Designing a minibinder for the Corynebacterium head-to-tail adaptor

Target, the head-to-tail adaptor from Corynebacterium: MPEELPEHGITPSMVAAGTTMPEQHVIDAAVHTVRSLCGWHVWPVREETVTVDTTGDDVVFLPTKRLHNVTEVSIDNEQIPPGEWSFSADGMLQLTRRPPAGFRRLAATITHGYDEVPDLAGVIGQMARRAGAPQESYQVGGISVGAPGAVTPQSTEWRIVDLYKLGPMP

Starting design: SEDEEDRRRRLAAMLERMFNKLGITEEVEKPETMTREEFKRFLEELREKYKDNPEAVSVIERFLSPLQ

The two are predicted to dock like this:
């Protein structure tokens, strides 16, 4: 049976280097870490319903940096007609009327994310290779390192992660 | 118009708050007096000023996107 592809599309053979080929679950963990650091799933393109607070302003910021489409918008579970909202590629939702302010009052069904992220995938591969390396020599000076190998980005890798990181909300 | 002035003031306030959360103090002078094209130009200049800060650029581009 061919190997099932993970939803993020990164497999051990794609990130293997030299004698290091991390297992799928190590790659999945690195993906999860990067997505957590970014604050959103980043890739691939998917459809989902998001819920956001309203500030009382007719401009609402959705939790995405790449917005392809919006199919439904509701406030307090009442659907807003399609002619009464529009959106931008960077996740700004424009309403025709100001909504009431409150927690989690707006829901939107959105299609968003990048088609592919080869630079970020490279970072994930580097992180996974570090995390999957044998730990036989990881104790130094009698002090045990408590976590598996480093799964966080290094300084140069952070430059790439920051390109995809979801910024603050208003 | 008063509606356009109020909208420009609110957009500027949102931008300032988002920047403040990044540790950036940027004050938009008299945003209500800016035209759409002046506000776009202001944002483009701001993007150049903060070009080495990806989080700041991301914020600015959210405001630029609907003006394109």
């Amino acid at each position: 049976m061919p190997e099932e592809l993970p939803e993020h599309g990164i497999t051990p053979s794609m990130v293997a280097a030299g004698t290091t080929m991390p297992e799928q679950h190590v790659i999945d963990a690195a993906v999860h870490t990067v997505r957590s650091l970014c604050g959103w799933h980043v890739w691939p393109v998917r459809e989902e319903t998001v819920t956001v607070d309203t500030t009382g302003d007719d401009v609402v910021f959705l939790p995405t940096k790449r917005l392809h489409n919006v199919t439904e918008v509701s406030i307090d579970n009442e659907q807003i007609p399609p002619g009464e909202w529009s959106f931008s590629a960077d996740g700004m939702l424009q309403l025709t009327r100001r909504p009431p302010a409150g927690f989690r009052r707006l829901a939107a069904t959105i299609t968003h994310g990048y088609d592919e992220v080869p630079d970020l995938a490279g970072v994930i591969g580097q992180m996974a290779r570090r995390a999957g390396a044998p730990q036989e020599s990881y104790q130094v000076g009698g002090i045990s390192v408590g976590a598996p190998g480093a799964v966080t980005p290094q300084s140069t890798e952070w430059r790439i992660v920051d390109l995809y990181k979801l910024g603050p909300m208003p | 118009s008063e509606d356009e002035e109020d909208r420009r003031r609110r957009l500027a306030a949102m931008l300032e708050r988002m920047f403040n959360k990044l540790g950036i103090t940027e004050e938009v002078e008299k945003p209500e007096t800016m035209t759409r094209e002046e506000f776009k130009r202001f944002l483009e200049e701001l993007r150049e000023k903060y070009k080495d800060n990806p989080e700041a650029v991301s914020v600015i581009e959210r405001f630029l996107s609907p003006l394109q």

Every structure and every verdict on binding here comes from prediction, not measurement.

1. Problem: The binder's Glu55, in helix 3, forms a salt bridge with the target's Lys165. Does E55Q favour binding or disfavour it? Solution: It is predicted to favour it greatly, and the variant becomes the best design so far. Gln55 stays against Lys165 and hydrogen-bonds to the backbone of target Asp162 and Lys165. An amide, unlike a carboxylate, can donate hydrogen bonds, which probably suits this site.

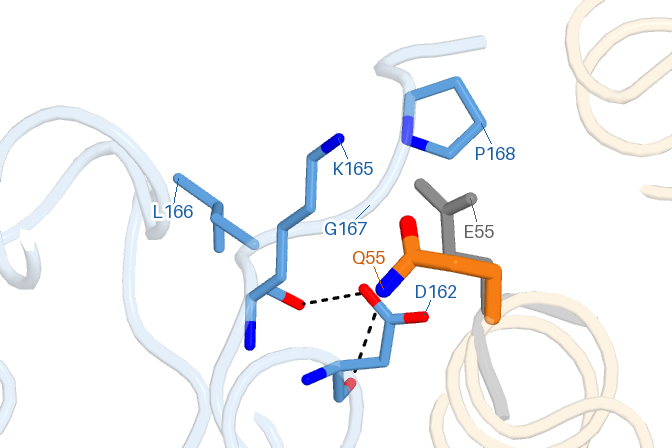
E55Q, with the old side chain gray, the new one orange, and target residues including Asp162 and Lys165 blue. Here and below, any dashes link polar atoms that lie close in one sampled model; the text goes by what most predictions agree on, which may be fewer bonds.

2. Problem: Binder Gln55 holds those backbone bonds, while Ser58 hydrogen-bonds to target Lys65. Is it true that Q55D with S58W would leave binding unaffected? Solution: No, predicted binding falls far below that of the best design so far. The variant cannot be placed reliably on the target. Loss of the amide or crowding by tryptophan could be responsible.

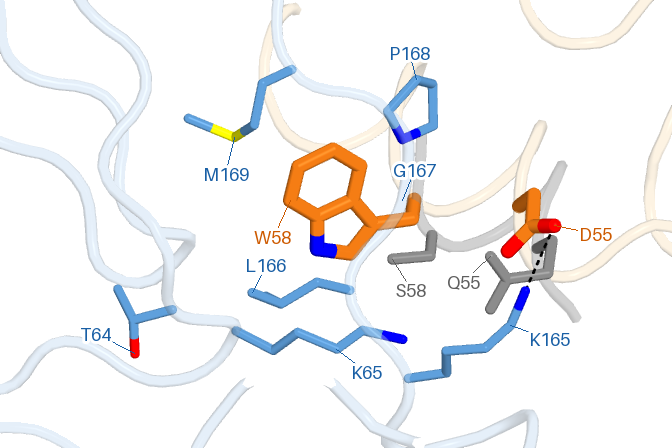
Q55D and S58W near target Lys65 and Lys165.

3. Problem: Binder Arg17 grazes target Pro170. Binder Arg62 lies against target Phe61 and hydrogen-bonds to the backbone of Leu62, Thr64 and Asp90. Is R17G with R62G positive, negative or null for affinity? Solution: Strongly negative, by prediction. No trustworthy complex emerges. Losing the Arg62 network is a likely cause, though either glycine could also loosen its helix.

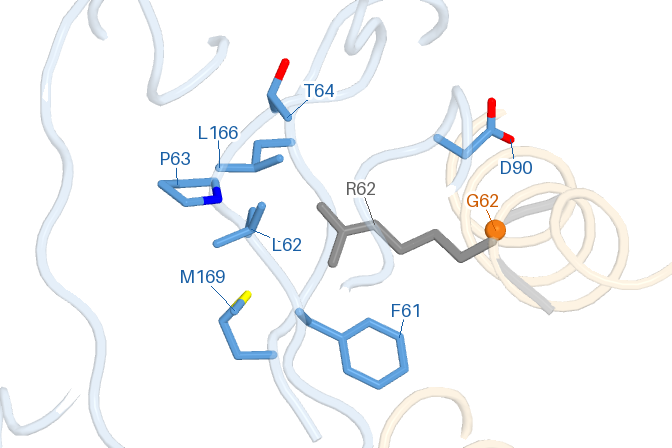
R62G, with the variant laid onto the earlier design's pose, near target Phe61, Leu62, Thr64 and Asp90.

4. Problem: In helix 1, Met14 touches target Asp57, Phe61 and Pro170. Binder Lys21 rests on target Pro168 and hydrogen-bonds to the Met169 backbone. Does M14L with K21I favour binding or disfavour it? Solution: It heavily disfavours computed binding. The binder's placement becomes uncertain. Isoleucine cannot make lysine's side-chain hydrogen bond, and leucine may fit poorly, but their effects cannot be separated.

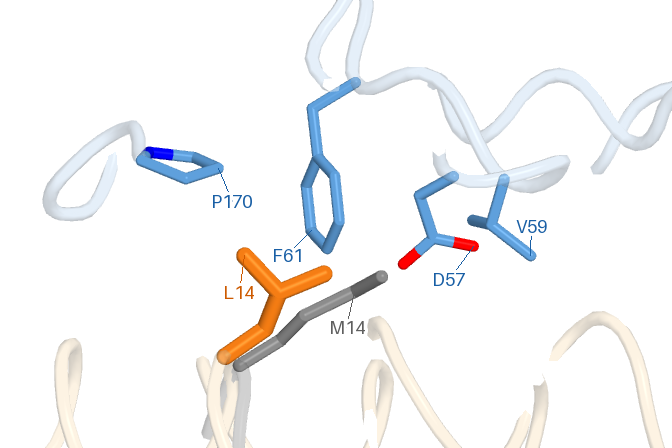
M14L near target Asp57, Phe61 and Pro170.

5. Problem: Binder Met18 sits among target Phe61, Pro168 and Pro170. Is it true that M18L would leave binding unaffected? Solution: No, modelled binding drops sharply. Leu18 keeps those neighbours and adds target Met169, but binder Gln55 loses its backbone bonds. Perhaps the branched side chain shifts the binder where flexible methionine lets it settle.

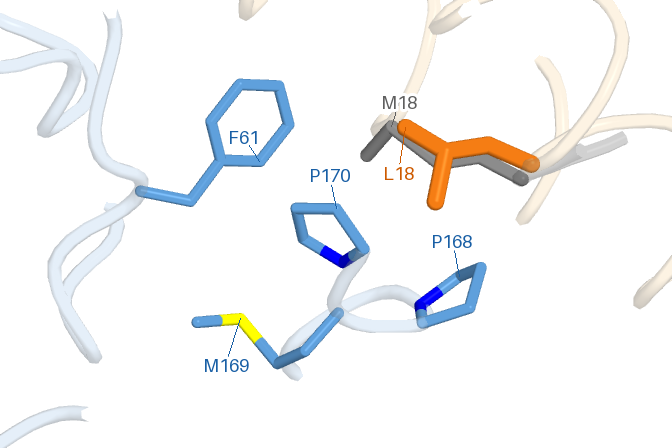
M18L among target Phe61, Pro168, Met169 and Pro170.

6. Problem: Leu11, in helix 1, only brushes target Val59. Would you rate L11I positive, negative or null for affinity? Solution: Very negative, the prediction says. Ile11 meets Val59 more fully, and binder Arg62 adds a bond to the target's Gly91 backbone, so the contacts do not explain the drop. Isoleucine's weaker helix preference may contribute.

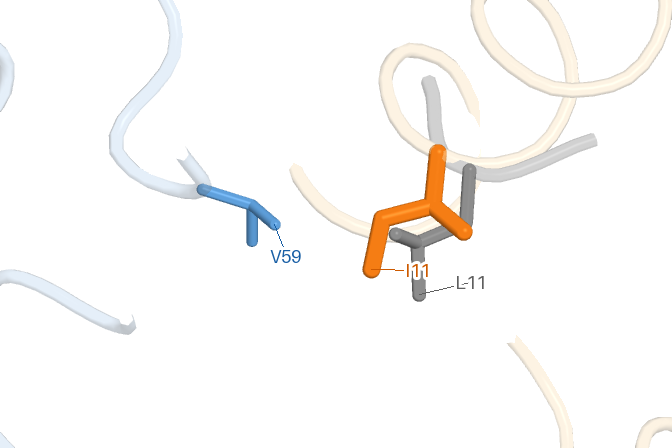
L11I beside target Val59.

7. Problem: Phe42, in helix 2, makes no lasting contact with the target, while Pro66, in helix 3, touches target Ser88 and Met92. Does F42Y with P66V favour binding or disfavour it? Solution: It favours predicted binding, and both replacements are carried forward. Tyr42 stays off the interface, and Val66 retains Met92. Binder Ser65 gains a hydrogen bond to target Ser88, and binder Arg62 reaches Met92, while some other contacts lapse. Removing proline may let helix 3 settle better, but neither replacement is tested alone.

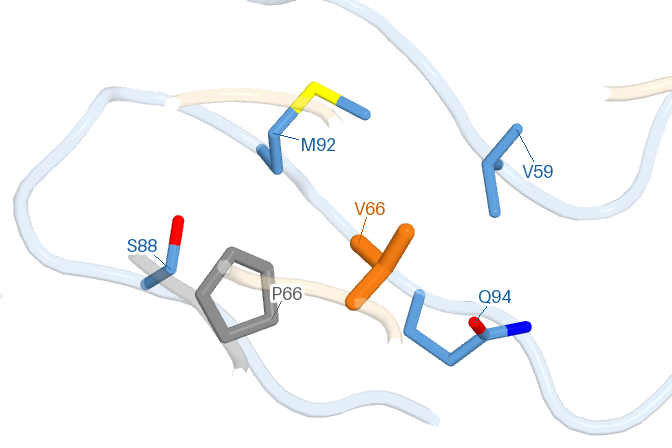
P66V near target Ser88 and Met92.

8. Problem: Binder Ser65 now hydrogen-bonds to target Ser88. Is it true that S65T would leave binding unaffected? Solution: No, binding is expected to drop. Thr65 trades that bond for contact with target Met92, and binder Pro54 and Gln55 lose packing, although binder Arg17 gains a salt bridge to target Asp57. The extra methyl may nudge helix 3 out of position.

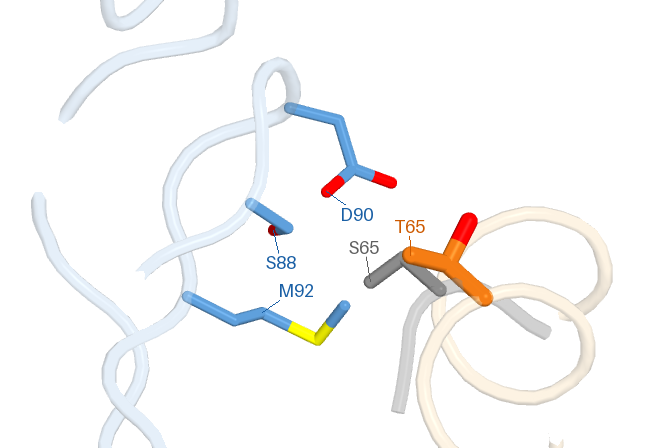
S65T near target Ser88, Asp90 and Met92.

9. Problem: Binder Met14 touches target Asp57 and Pro170, and binder Ser65 bonds to target Ser88. Is M14F with S65Y positive, negative or null for affinity? Solution: Sharply negative, as computed. There is no dependable complex to inspect. Either ring may be too bulky for its site.

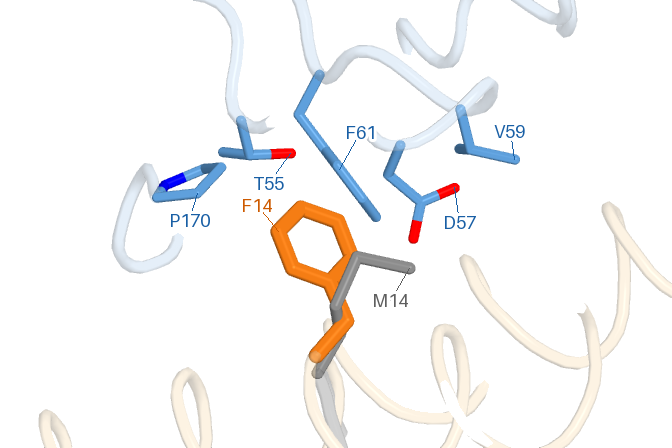
M14F near target Asp57, Phe61 and Pro170.

10. Problem: Binder Leu11 still has only glancing contact with target Val59. Does L11P favour binding or disfavour it? Solution: It is predicted to disfavour it severely. No convincing bound arrangement is found. Proline lacks a backbone NH and probably disrupts helix 1, which carries much of the interface.

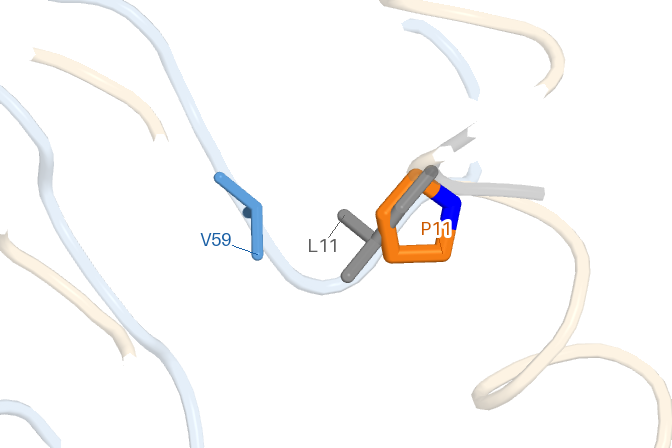
L11P beside target Val59.

11. Problem: Glu61, in helix 3, lies close to target Asp90, another acid. Is it true that E61N would leave binding unaffected? Solution: No, predicted binding rises, making this the best design so far. Asn61 hardly meets Asp90, and binder Met18 adds contact with target Met169. The gain probably comes from relieving charge repulsion.

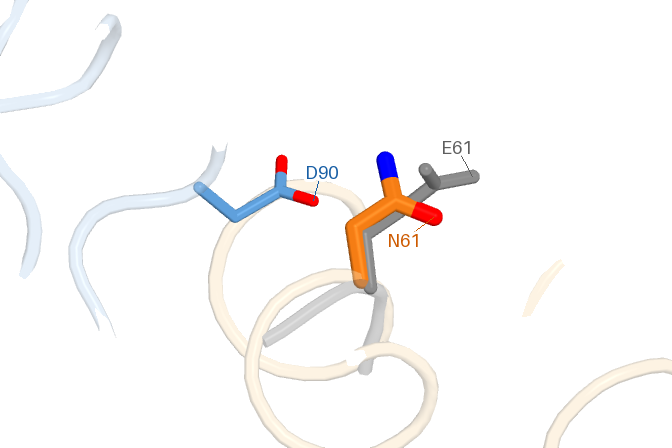
E61N beside target Asp90.

12. Problem: Binder Gln55 hydrogen-bonds to the backbone of target Asp162 and Lys165. Would you rate Q55E positive, negative or null for affinity? Solution: Negative, in the prediction. Glu55 still touches Lys165 but makes neither bond, and binder Ser58 loses its bond to target Lys65. This supports the idea that the site prefers a hydrogen-bond donor.

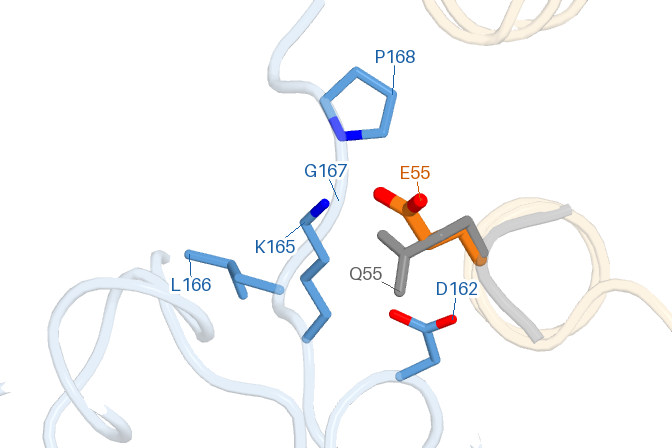
Q55E near target Asp162 and Lys165.

13. Problem: Besides bonding to the target backbone, binder Gln55 leans on target Lys165. Does Q55Y favour binding or disfavour it? Solution: It disfavours modelled binding. Tyr55 touches target Asp162 and Lys165 and hydrogen-bonds to Asp162, but the backbone bonds vanish, and binder Arg7 and Met18 lose contacts. A donor apparently also needs suitable size and reach.

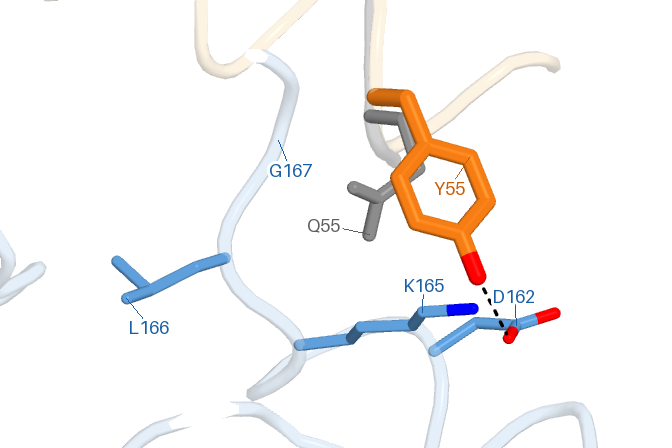
Q55Y near target Asp162 and Lys165.

14. Problem: Asp6, in helix 1, forms a salt bridge with target Arg98. Is it true that D6Y would leave binding unaffected? Solution: No, computed binding falls steeply. Tyr6 lies against Arg98 without pairing with its charge, and binder Arg10 loses its packing there. The acid probably helps offset repulsion between these arginines.

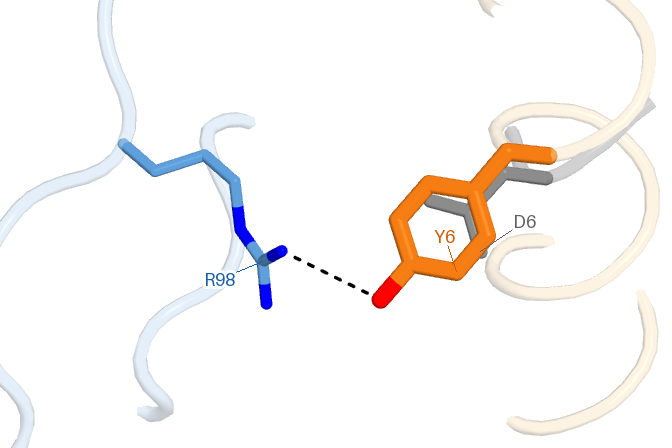
D6Y beside target Arg98.

15. Problem: Binder Ser58 hydrogen-bonds to target Lys65. Is S58D positive, negative or null for affinity? Solution: Negative, as predicted. The new aspartate forms a salt bridge with Lys65, but nearby binder Gln55 loses its backbone bonds. That loss seems to outweigh the new charge pair.

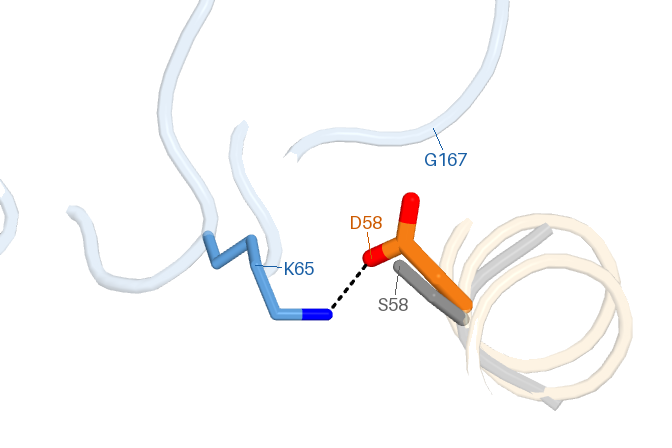
S58D near target Lys65 and Gly167.

16. Problem: Binder Val66 rests against target Met92. Does V66Y favour binding or disfavour it? Solution: It strongly disfavours predicted binding. Tyr66 reaches target Val59, Met92 and Gln94, hydrogen-bonding to the last. However, binder Ser65 loses its bond to target Ser88, and binder Met18 leaves target Met169. The ring may win local contacts at the expense of overall fit.

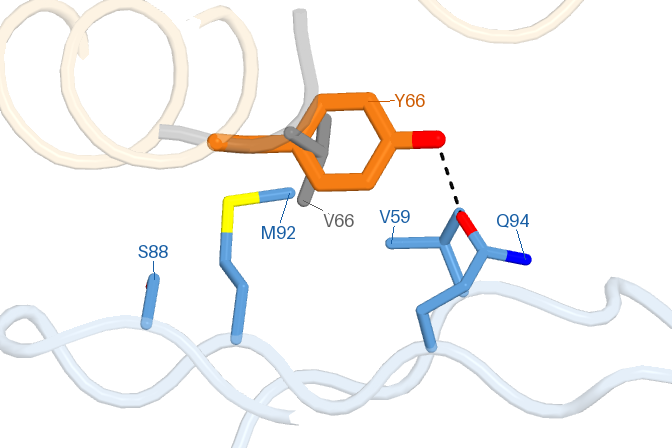
V66Y near target Val59, Ser88, Met92 and Gln94.

17. Problem: Binder Met14 touches target Asp57 and Phe61, while binder Ser65 bonds to target Ser88 and touches Asp90. Is it true that M14W with S65Y would leave binding unaffected? Solution: No, a large drop is predicted. Trp14 adds contact with target Pro170, and Tyr65 lies against target Ser88 and Met92 without the hydrogen bond. Binder Arg10 loses its salt bridge to target Asp58, and binder Arg7 trades its bond to target Gln94 for a salt bridge with Asp57. Either ring may displace these polar contacts.

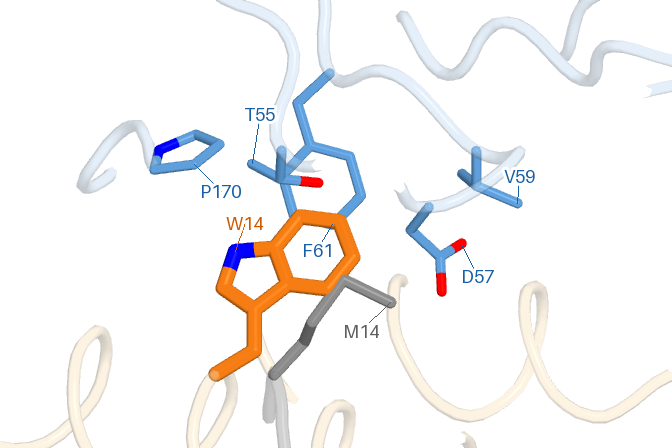
M14W near target Asp57, Phe61 and Pro170.

The overall best design comes from trial 11, carries F42Y, E55Q, E61N and P66V, and is predicted to bind far better than the start: SEDEEDRRRRLAAMLERMFNKLGITEEVEKPETMTREEFKRYLEELREKYKDNPQAVSVINRFLSVLQ

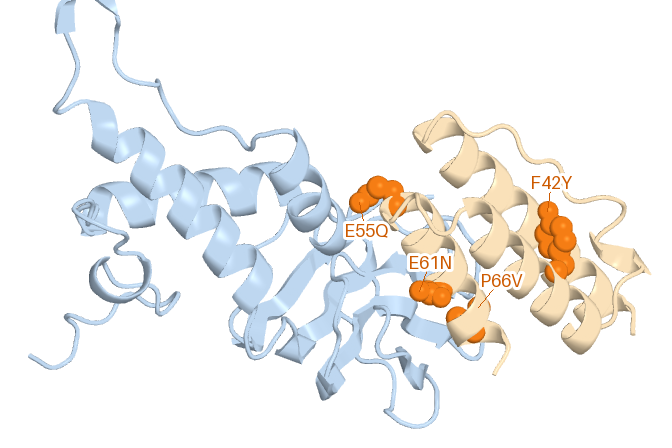
The final complex, with the target pale blue, the binder pale orange and the side chains that differ from the start as orange spheres.

What does this target want from a binder? On helix 1, the predictions favour complementary charges: Asp6 facing target Arg98, and Arg7 and Arg10 facing the target's acidic Asp57 and Asp58 patch. Binder Met14, Met18, Lys21 and Leu22, helped by Val59 and Phe63 of helix 3, cover the nonpolar surface around target Phe61 and Pro168 to Pro170. Methionine is preferred over leucine at position 18. Replacements at 14 also fare badly, though always alongside another change.

On helix 3, the predictions favour glutamine at 55 to bond with the target backbone, small serines at 58 and 65 for target Lys65 and Ser88, and a neutral residue at 61 beside target Asp90. Binder Arg62 appears to be a second backbone anchor, and valine at 66 suits target Met92, although its gain comes together with Tyr42.

The predictions argue against acids at binder positions 55, 58 and 61, tyrosine at 6, 55 and 66, and isoleucine or proline at 11. Extra contacts, even a salt bridge, tend not to pay here when they cost the hydrogen bonds of Gln55 or Ser65.